# Reading a nanobody interface on a PIN domain protein

The target is a PIN domain-containing protein from Cyclobacteriaceae: MALKVFFDANVLLDFFLDRSEQSNELTRIFQWVDEGKISGYWSISVIQICSYYICKAKGVAIGKELLELMLEKFALISGDRHTVTVALKSSQSDIEDAIHYFMALENGIDIILTSDQDFQKLSSNSLRILSVKELETFCSAHF

The starting binder is a nanobody (VHH) of 113 residues: DVQLQASGGGSVQAGGSLRLSCVASQNVDDFPITGWYRQVPGSQRERVALIFKGRPFYAGSVEGRFTISRDNAKNSIYLQMNNLKPEDSAVYYCRALNGGDYWGQGTQVTVSS

Folding the sequences together gives this model.
């Protein structure tokens, strides 16, 4: 029932730091997370990136509070040696994106949510990779 | 420096209501995060509710029963607590975060069965 969505660090930073013109769509997506219609996922690497930029922009106390709130809302997934191996053997030149792709696939993620247009081109039948606007549109039609 | 004065605690029976108030010495809009936390003796303070980007976020144990709000004209942060349970008994602290981390002195809430 709940749609399993992996959130890219830049999408989360756009929300926390008000960096996106799609702030209404992001707000609606987070409402669906609160309602349990979207099951949110992130990884240690996403947490590390978010912690660096949030703490730099707003200070450590705010950074810790926001990350703790997110740990209550989002489930953590990880890859392993196999994940990295298949990513390195793939034809993808962006190694980080490839690792995220195979990690998401191995963990049964339905959708990767990203603002990276090059990453979105890797979208497949096995794993959709959508922009914020595309996910909001998809969920509005199906919820 | 920033001062936070909490009030509104008291004793009530289970099912009752209380409203906590926290008055800040400056405009509450200056704080990206404002909220209420609680602590029982021997435990760490836990988040009850906070406001970030004008949106409330609640601990699961209080969702649907508590409401956090702000009144910028009065530099105040409120916590409306309905359908109180004995488990809600604690000292409640307001908090405000910007570049600094500021806490109120606390107000006791006691809920008897």
């Amino acid at each position: 029932m709940a749609l399993k969505v992996f959130f890219d660090a830049n999408v989360l930073l756009d929300f926390f730091l008000d960096r996106s013109e799609q702030s209404n769509e992001l707000t609606r997506i987070f409402q669906w997370v609160d309602e349990g219609k979207i099951s949110g996922y992130w990884s240690i690497s996403v947490i590390q990136i978010c912690s660096y930029y949030i703490c730099k922009a707003k200070g450590v106390a705010i950074g810790k509070e926001l990350l703790e709130l997110m740990l209550e809302k989002f489930a953590l997934i990880s890859g392993d040696r196999h994940t990295v191996t298949v990513a390195l053997k793939s034809s993808q030149s962006d190694i980080e994106d490839a690792i995220h792709y195979f990690m998401a696939l191995e963990n049964g993620i339905d959708i990767i949510l990203t603002s990276d247009q090059d990453f979105q081109k890797l979208s497949s039948n096995s794993l959709r990779i959508l922009s914020v606007k595309e996910l909001e549109t998809f969920c509005s039609a199906h919820f | 420096d920033v001062q936070l004065q909490a009030s509104g605690g008291g004793s009530v029976q289970a099912g009752g209501s209380l409203r906590l108030s926290c008055v800040a010495s400056q405009n509450v809009d200056d704080f990206p995060i404002t909220g209420w936390y609680r602590q029982v003796p021997g435990s760490q303070r836990e988040r009850v509710a906070l406001i970030f980007k004008g949106r409330p976020f609640y601990a699961g144990s209080v969702e649907g029963r508590f409401t956090i709000s702000r009144d910028n004209a009065k530099n105040s942060i409120y916590l409306q607590m309905n359908n109180l349970k004995p488990e809600d008994s604690a000292v409640y602290y307001c908090r405000a975060l910007n570049g600094g981390d500021y806490w109120g002195q606390g107000t006791q809430v006691t809920v008897s069965s």

The site is mostly helical. The target's F15 and F16 lie near a loop bearing D18, while another stretch presents nonpolar A61, I62, L66 and L69 among charged K58, E65, E68, E72 and K73. Numbering runs sequentially along each chain, without an antibody scheme.

All structures and binding outcomes here are computed, and none has been checked by experiment. Each design edits the binder and is compared with the baseline, the best design up to that point.

## CDR2 and the surrounding loops

What happens with F52I in CDR2 and L97M in CDR3?

Predicted affinity falls sharply. In the starting binder, F52 rests against the target's F16 and L66, and L97 against its A61, I62 and E65. The edited nanobody cannot be placed reliably. Both replacements are hydrophobic, so shape may matter as well as oiliness, though neither edit can be blamed alone.

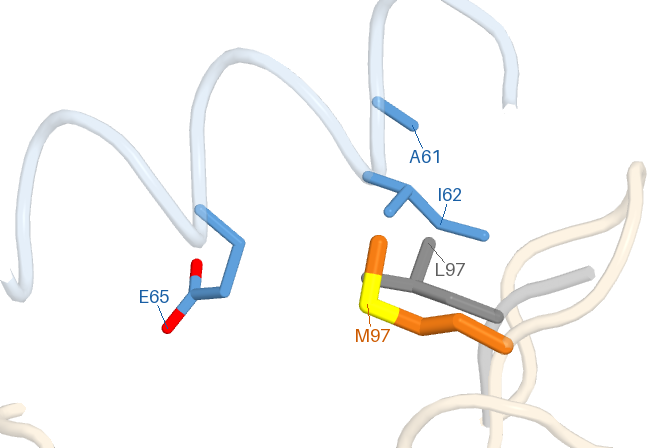
L97M beside the target's A61, I62 and E65, with the old side chain gray, the new one orange and target residues blue. Each close-up shows one of several predicted models, with close polar atoms joined by dashes; some don't hold up in repeat predictions, and the text doesn't count them.

How does the CDR2 pair L50D and F52L fare?

It is predicted to weaken binding greatly. The binder's L50 lies against the target's E65, so aspartate would bring two negative charges together, while leucine at 52 gives up the ring that meets the target's F16 and L66. Either could hurt, but no dependable pose emerges to tell them apart.

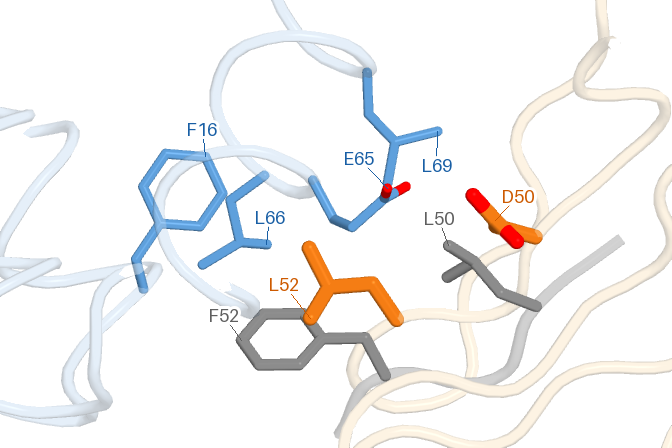
F52L and L50D with the target's F16, E65, L66 and L69.

What follows from D29E in CDR1 and K53N in CDR2?

Predicted affinity stays about level. Position 29 makes no lasting contact with either side chain. The binder's K53 has a salt bridge to the target's D18 and a hydrogen bond to its F15 backbone, whereas asparagine only grazes the target's F16 and K58. New contacts may compensate: the binder's R55 and F57 settle against the target's F15, and its Y58 backbone bonds to the target's K73. The starting design remains the baseline.

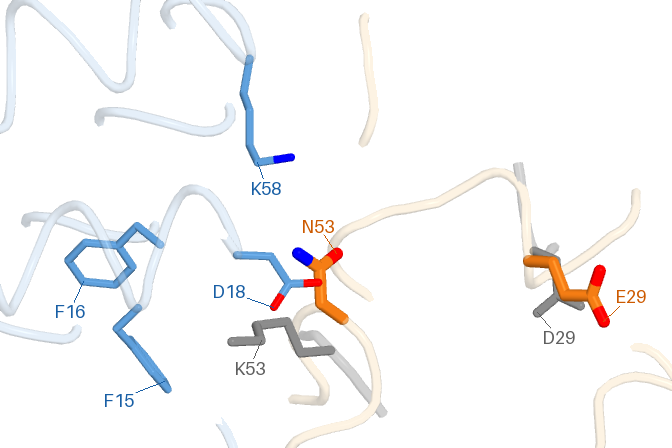
K53N and D29E, shown with the target's F15, F16, D18 and K58.

What do F52Y in CDR2 and G99S in CDR3 do together?

They are expected to enhance affinity, and both enter the baseline. Tyrosine keeps the ring's packing against the target's F16 and L66 and adds a hydrogen bond to the F16 backbone. Position 99 has no steady contact, so tyrosine is the more plausible contributor, although it is not tested alone. Nearby, the binder's R55 takes over the bond to the target's F15 backbone from K53, which now sits close to the target's similarly charged K58.

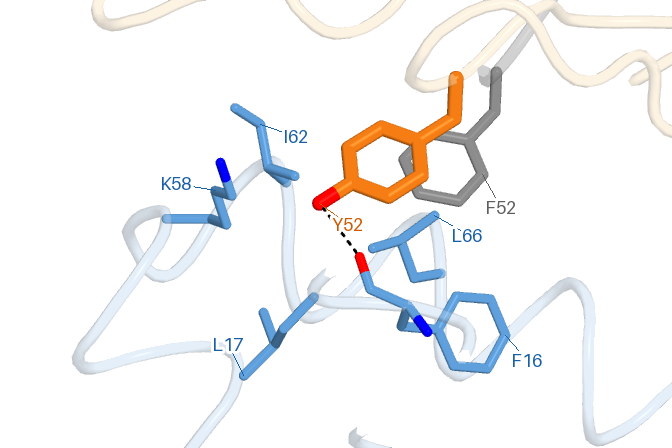
F52Y among the target's F16, L17, K58, I62 and L66.

## The face around the target's I62

How does the binder respond to I33V in CDR1 and L97P in CDR3?

The design is far inferior by the score, and its position on the target is uncertain. The binder's I33 normally touches the target's I62, E65 and L66, with L97 covering A61 and I62. Valine has less reach, and proline both shortens the side chain and constrains the backbone, so the pair may undermine this nonpolar patch.

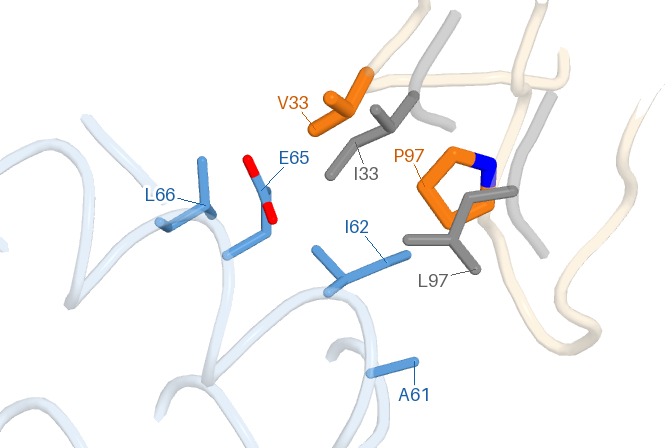
I33V and L97P with the target's A61, I62, E65 and L66.

What about L50A in CDR2 with L97D in CDR3?

A large drop in affinity is predicted, with no trustworthy pose. Alanine removes most of the side chain that meets the target's E65 and L69. Aspartate puts a charge where leucine covered the target's A61 and I62, close to acidic E65. Lost packing and repulsion are both plausible causes.

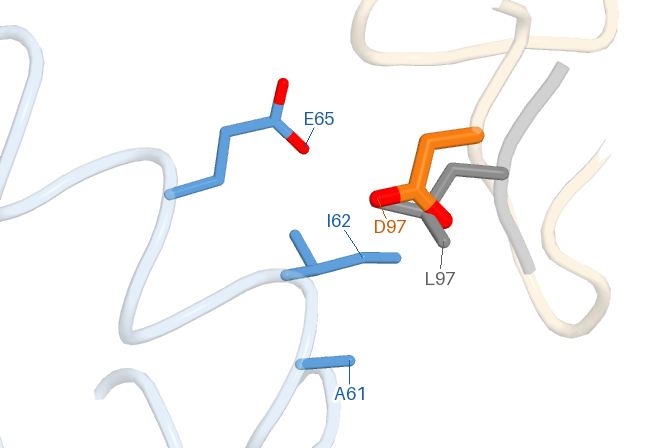
L97D next to the target's A61, I62 and E65.

Where does the CDR1 pair D29E and P32G lead?

Predicted affinity rises, and both edits are carried forward. Position 29 still has no steady contact, and glycine only brushes the target's I62, where proline packed. Elsewhere, the binder's framework R47 gains a salt bridge to the target's E68, while its L50 loses touch with the target's L69. A more flexible loop might let the nanobody settle differently, but the contacts at the edited positions do not explain the gain.

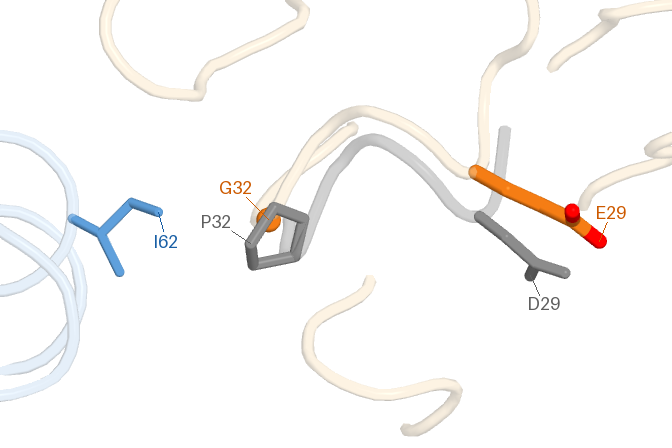
P32G and D29E, with the target's I62.

## CDR2 near the target's F15 and D18

What is the effect of Y52F with K53N?

Predicted binding is essentially unchanged, so the baseline stands. Phenylalanine keeps the packing on the target's F16 and L66 and touches K58, but cannot bond to the F16 backbone. The binder's N53 makes that bond instead, shedding both lysine's salt bridge to the target's D18 and its uncomfortable closeness to K58. Gains and losses may cancel.

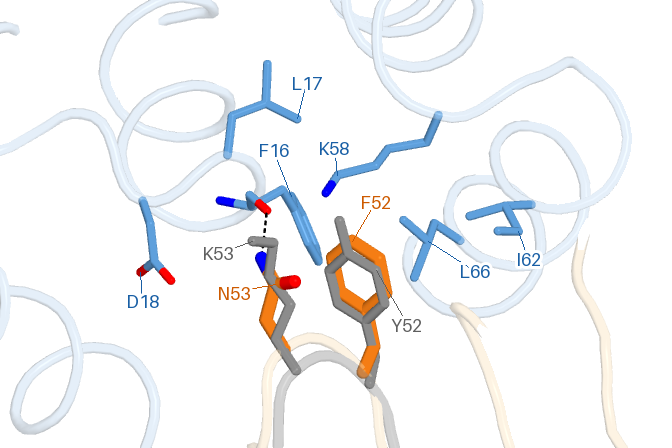
Y52F and K53N with the target's F16, L17, D18, K58, I62 and L66.

How do R55I and F57Y compare with the baseline?

They are expected to reduce affinity substantially. The binder's R55 and F57 both lie against the target's F15, with F57 also reaching L69. After the edits, isoleucine meets the target's F30 and Q31, and tyrosine its L69 and K73. Both positions have left F15, which may be costly even though the binder's K53 now touches it.

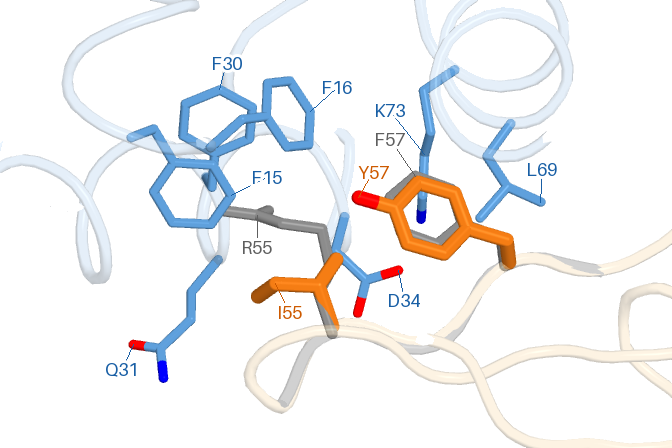
R55I and F57Y, with the old binder laid onto the new pose, near the target's F15, F30, Q31, L69 and K73.

What does K53S do on its own?

It is predicted to strengthen binding and joins the baseline. Lysine forms a salt bridge with the target's D18 but also brings positive charge close to the target's K58. Serine hydrogen-bonds to D18 without that charge. The likely advantage is keeping the partner while removing the repulsion. Asparagine also removed the charge, but lost D18, which fits the level results of the designs containing it.

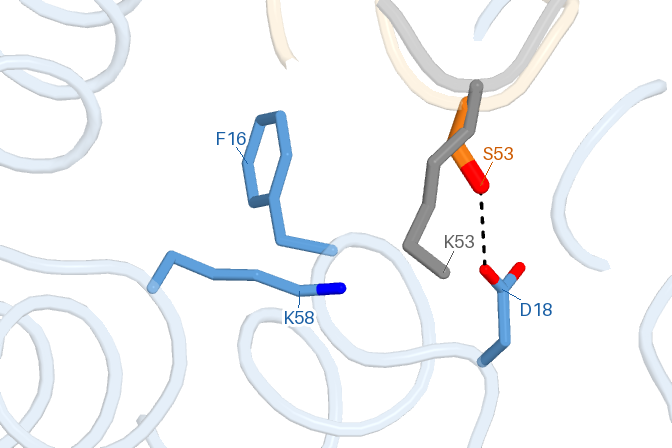
K53S with the target's F16, D18 and K58.

What comes of R55Y together with F57W?

Predicted affinity hardly moves, and neither edit is kept. The binder's R55 bonds to the target's F15 backbone, D18 and S23. Tyrosine trades these for hydrogen bonds to D34 and the backbones of F30 and Q31, while still packing on F15. Tryptophan retains the target's F15, F16 and L69 and adds F30 and K73. The broader coverage may be offset by packing lost at the binder's I33, Y37 and R47.

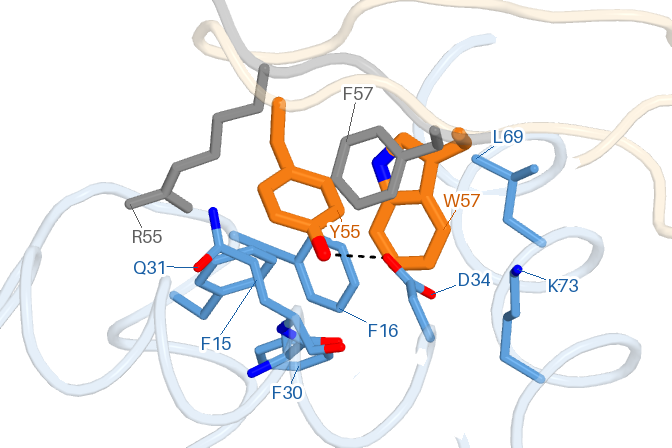
R55Y and F57W among the target's F15, F16, F30, Q31, D34, L69 and K73.

## Other positions in the loops

What happens with P56A in CDR2 and D101S in CDR3?

The design is about equal by the score, leaving the baseline in place. Neither position holds a contact with the target before or after. Removing proline's rigidity and aspartate's charge here seems to matter little to the interface.

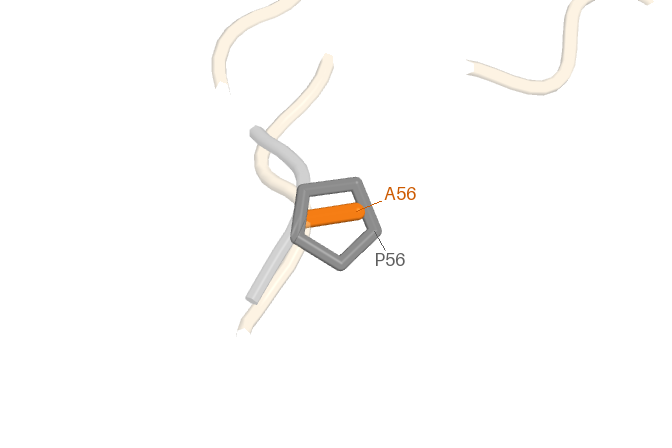
P56A, with no target residue close enough to draw.

And if P56A is paired with V28I in CDR1?

No appreciable change in affinity is predicted, and the baseline stays. Isoleucine adds a little nonpolar bulk, but neither edited position makes a steady target contact, so there is probably nothing for that bulk to pack against.

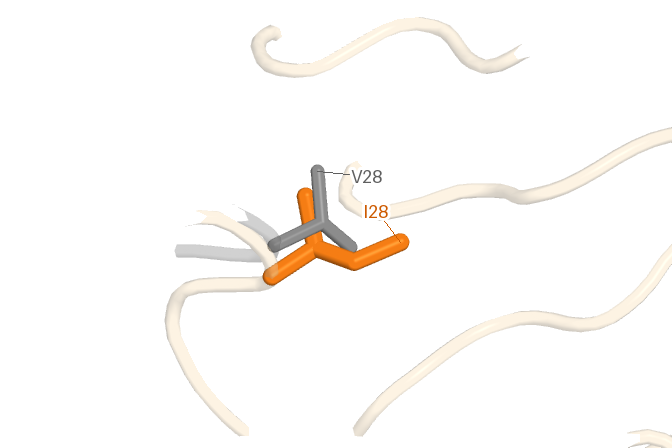
V28I, with no target residue near enough to be shown.

## Around the target's E65 and L66

What is the result of R95H in CDR3?

This edit is predicted to weaken binding severely. The binder's R95 forms a salt bridge with the target's E65. Histidine, shorter and mostly neutral, makes no stable contact, and the nanobody adopts a different pose. Since the edit comes alone, it suggests that this charge pair helps anchor the whole arrangement.

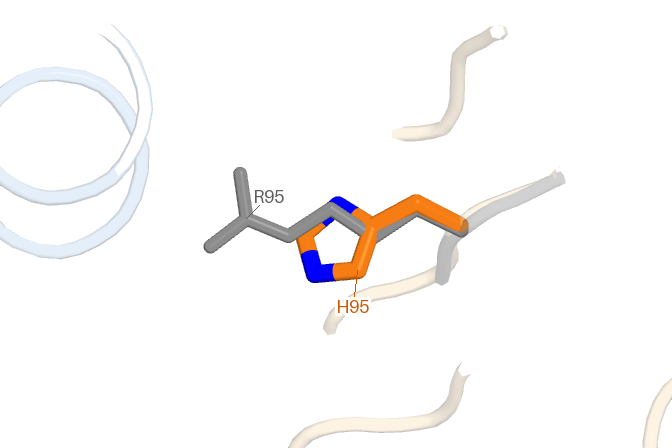
R95H, with the old binder laid onto the new pose and no target residue close enough to draw.

How do I33L in CDR1 and L50M in CDR2 perform?

Predicted affinity drops steeply. The pose shifts: position 33 leaves the target's I62, E65 and L66 for F15, T27 and Q31, and position 50 leaves E65 for F15. The binder's R47 also loses its packing on the target's E68 and L69. These chemically mild edits may disturb a close steric fit, though their shares cannot be separated.

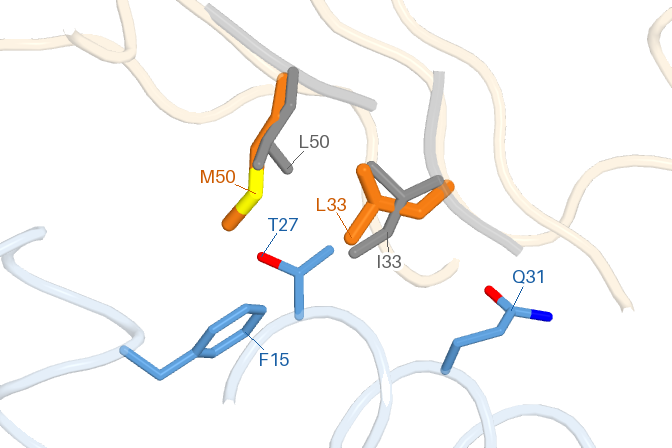
I33L and L50M, with the old binder laid onto the new pose, beside the target's F15, T27 and Q31.

## CDR2 beside the target's F16

What does Y52N do to the interface?

It is expected to reduce affinity greatly. Tyrosine packs against the target's F16, I62 and L66 and bonds to the F16 backbone. Asparagine keeps only L66 and bonds to the target's K58 instead, while the binder's S53 also turns from the target's D18 to K58. The aromatic ring appears important, consistent with the poor predictions for designs carrying isoleucine or leucine here.

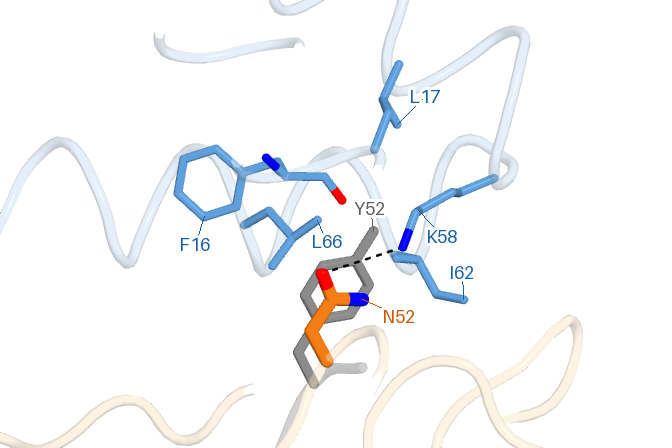
Y52N with the target's F16, L17, K58, I62 and L66.

How does F57E fare?

It is inferior by the score. Phenylalanine covers the target's F15, F16 and L69. Glutamate keeps L69 and gains a salt bridge to the target's K73, but loses both aromatic partners and approaches the negatively charged D34. The binder's R47 also loses its salt bridges to the target's E65 and E68. The new charge pair apparently cannot repay these losses.

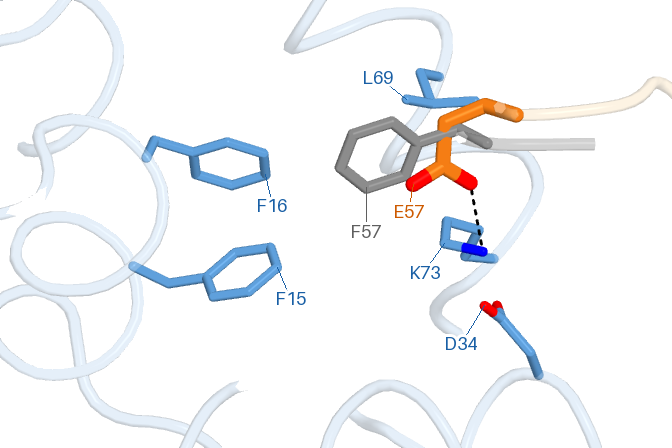
F57E with the target's F15, F16, D34, L69 and K73.

## What the target asks of a binder

The best design overall carries D29E, P32G, F52Y, K53S and G99S. It is predicted to bind far more strongly than the start, with a confidently modelled interface.

Its sequence is: DVQLQASGGGSVQAGGSLRLSCVASQNVEDFGITGWYRQVPGSQRERVALIYSGRPFYAGSVEGRFTISRDNAKNSIYLQMNNLKPEDSAVYYCRALNSGDYWGQGTQVTVSS

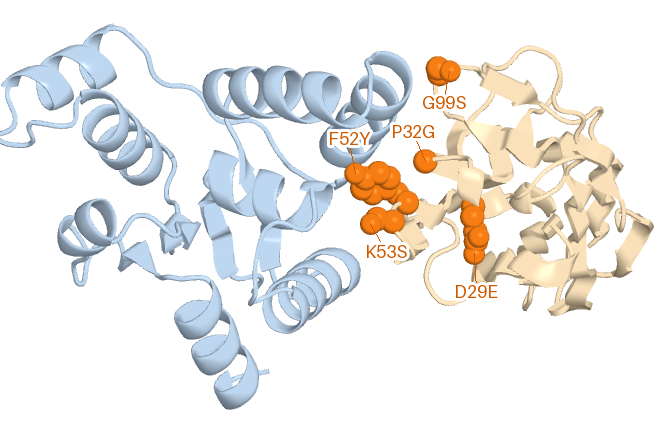
The final complex, with the target pale blue, the binder pale orange and side chains that differ from the start as orange spheres.

The predictions favor aromatic rings at binder positions 52 and 57, covering the target's F15, F16 and neighboring leucines, and a small, neutral hydrogen-bonding residue at 53 facing the target's D18. At binder position 55, arginine suits F15, D18 and S23, though tyrosine is tolerated alongside W57.

Across the helical face, they favor the binder's R95 paired with the target's E65, supported by framework Y37 and by R47, which reaches the target's E65, E68 and E72. The binder's I33, L50 and L97 are best retained: every design changing them is predicted to be far worse, although each involves paired edits. Glycine is favored at 32 in combination with E29, while positions 28, 56 and 101 appear tolerant.

The predictions argue against removing the rings, placing acids in the nonpolar contacts, bringing positive charge near the target's K58, or giving up the arginine opposite its E65.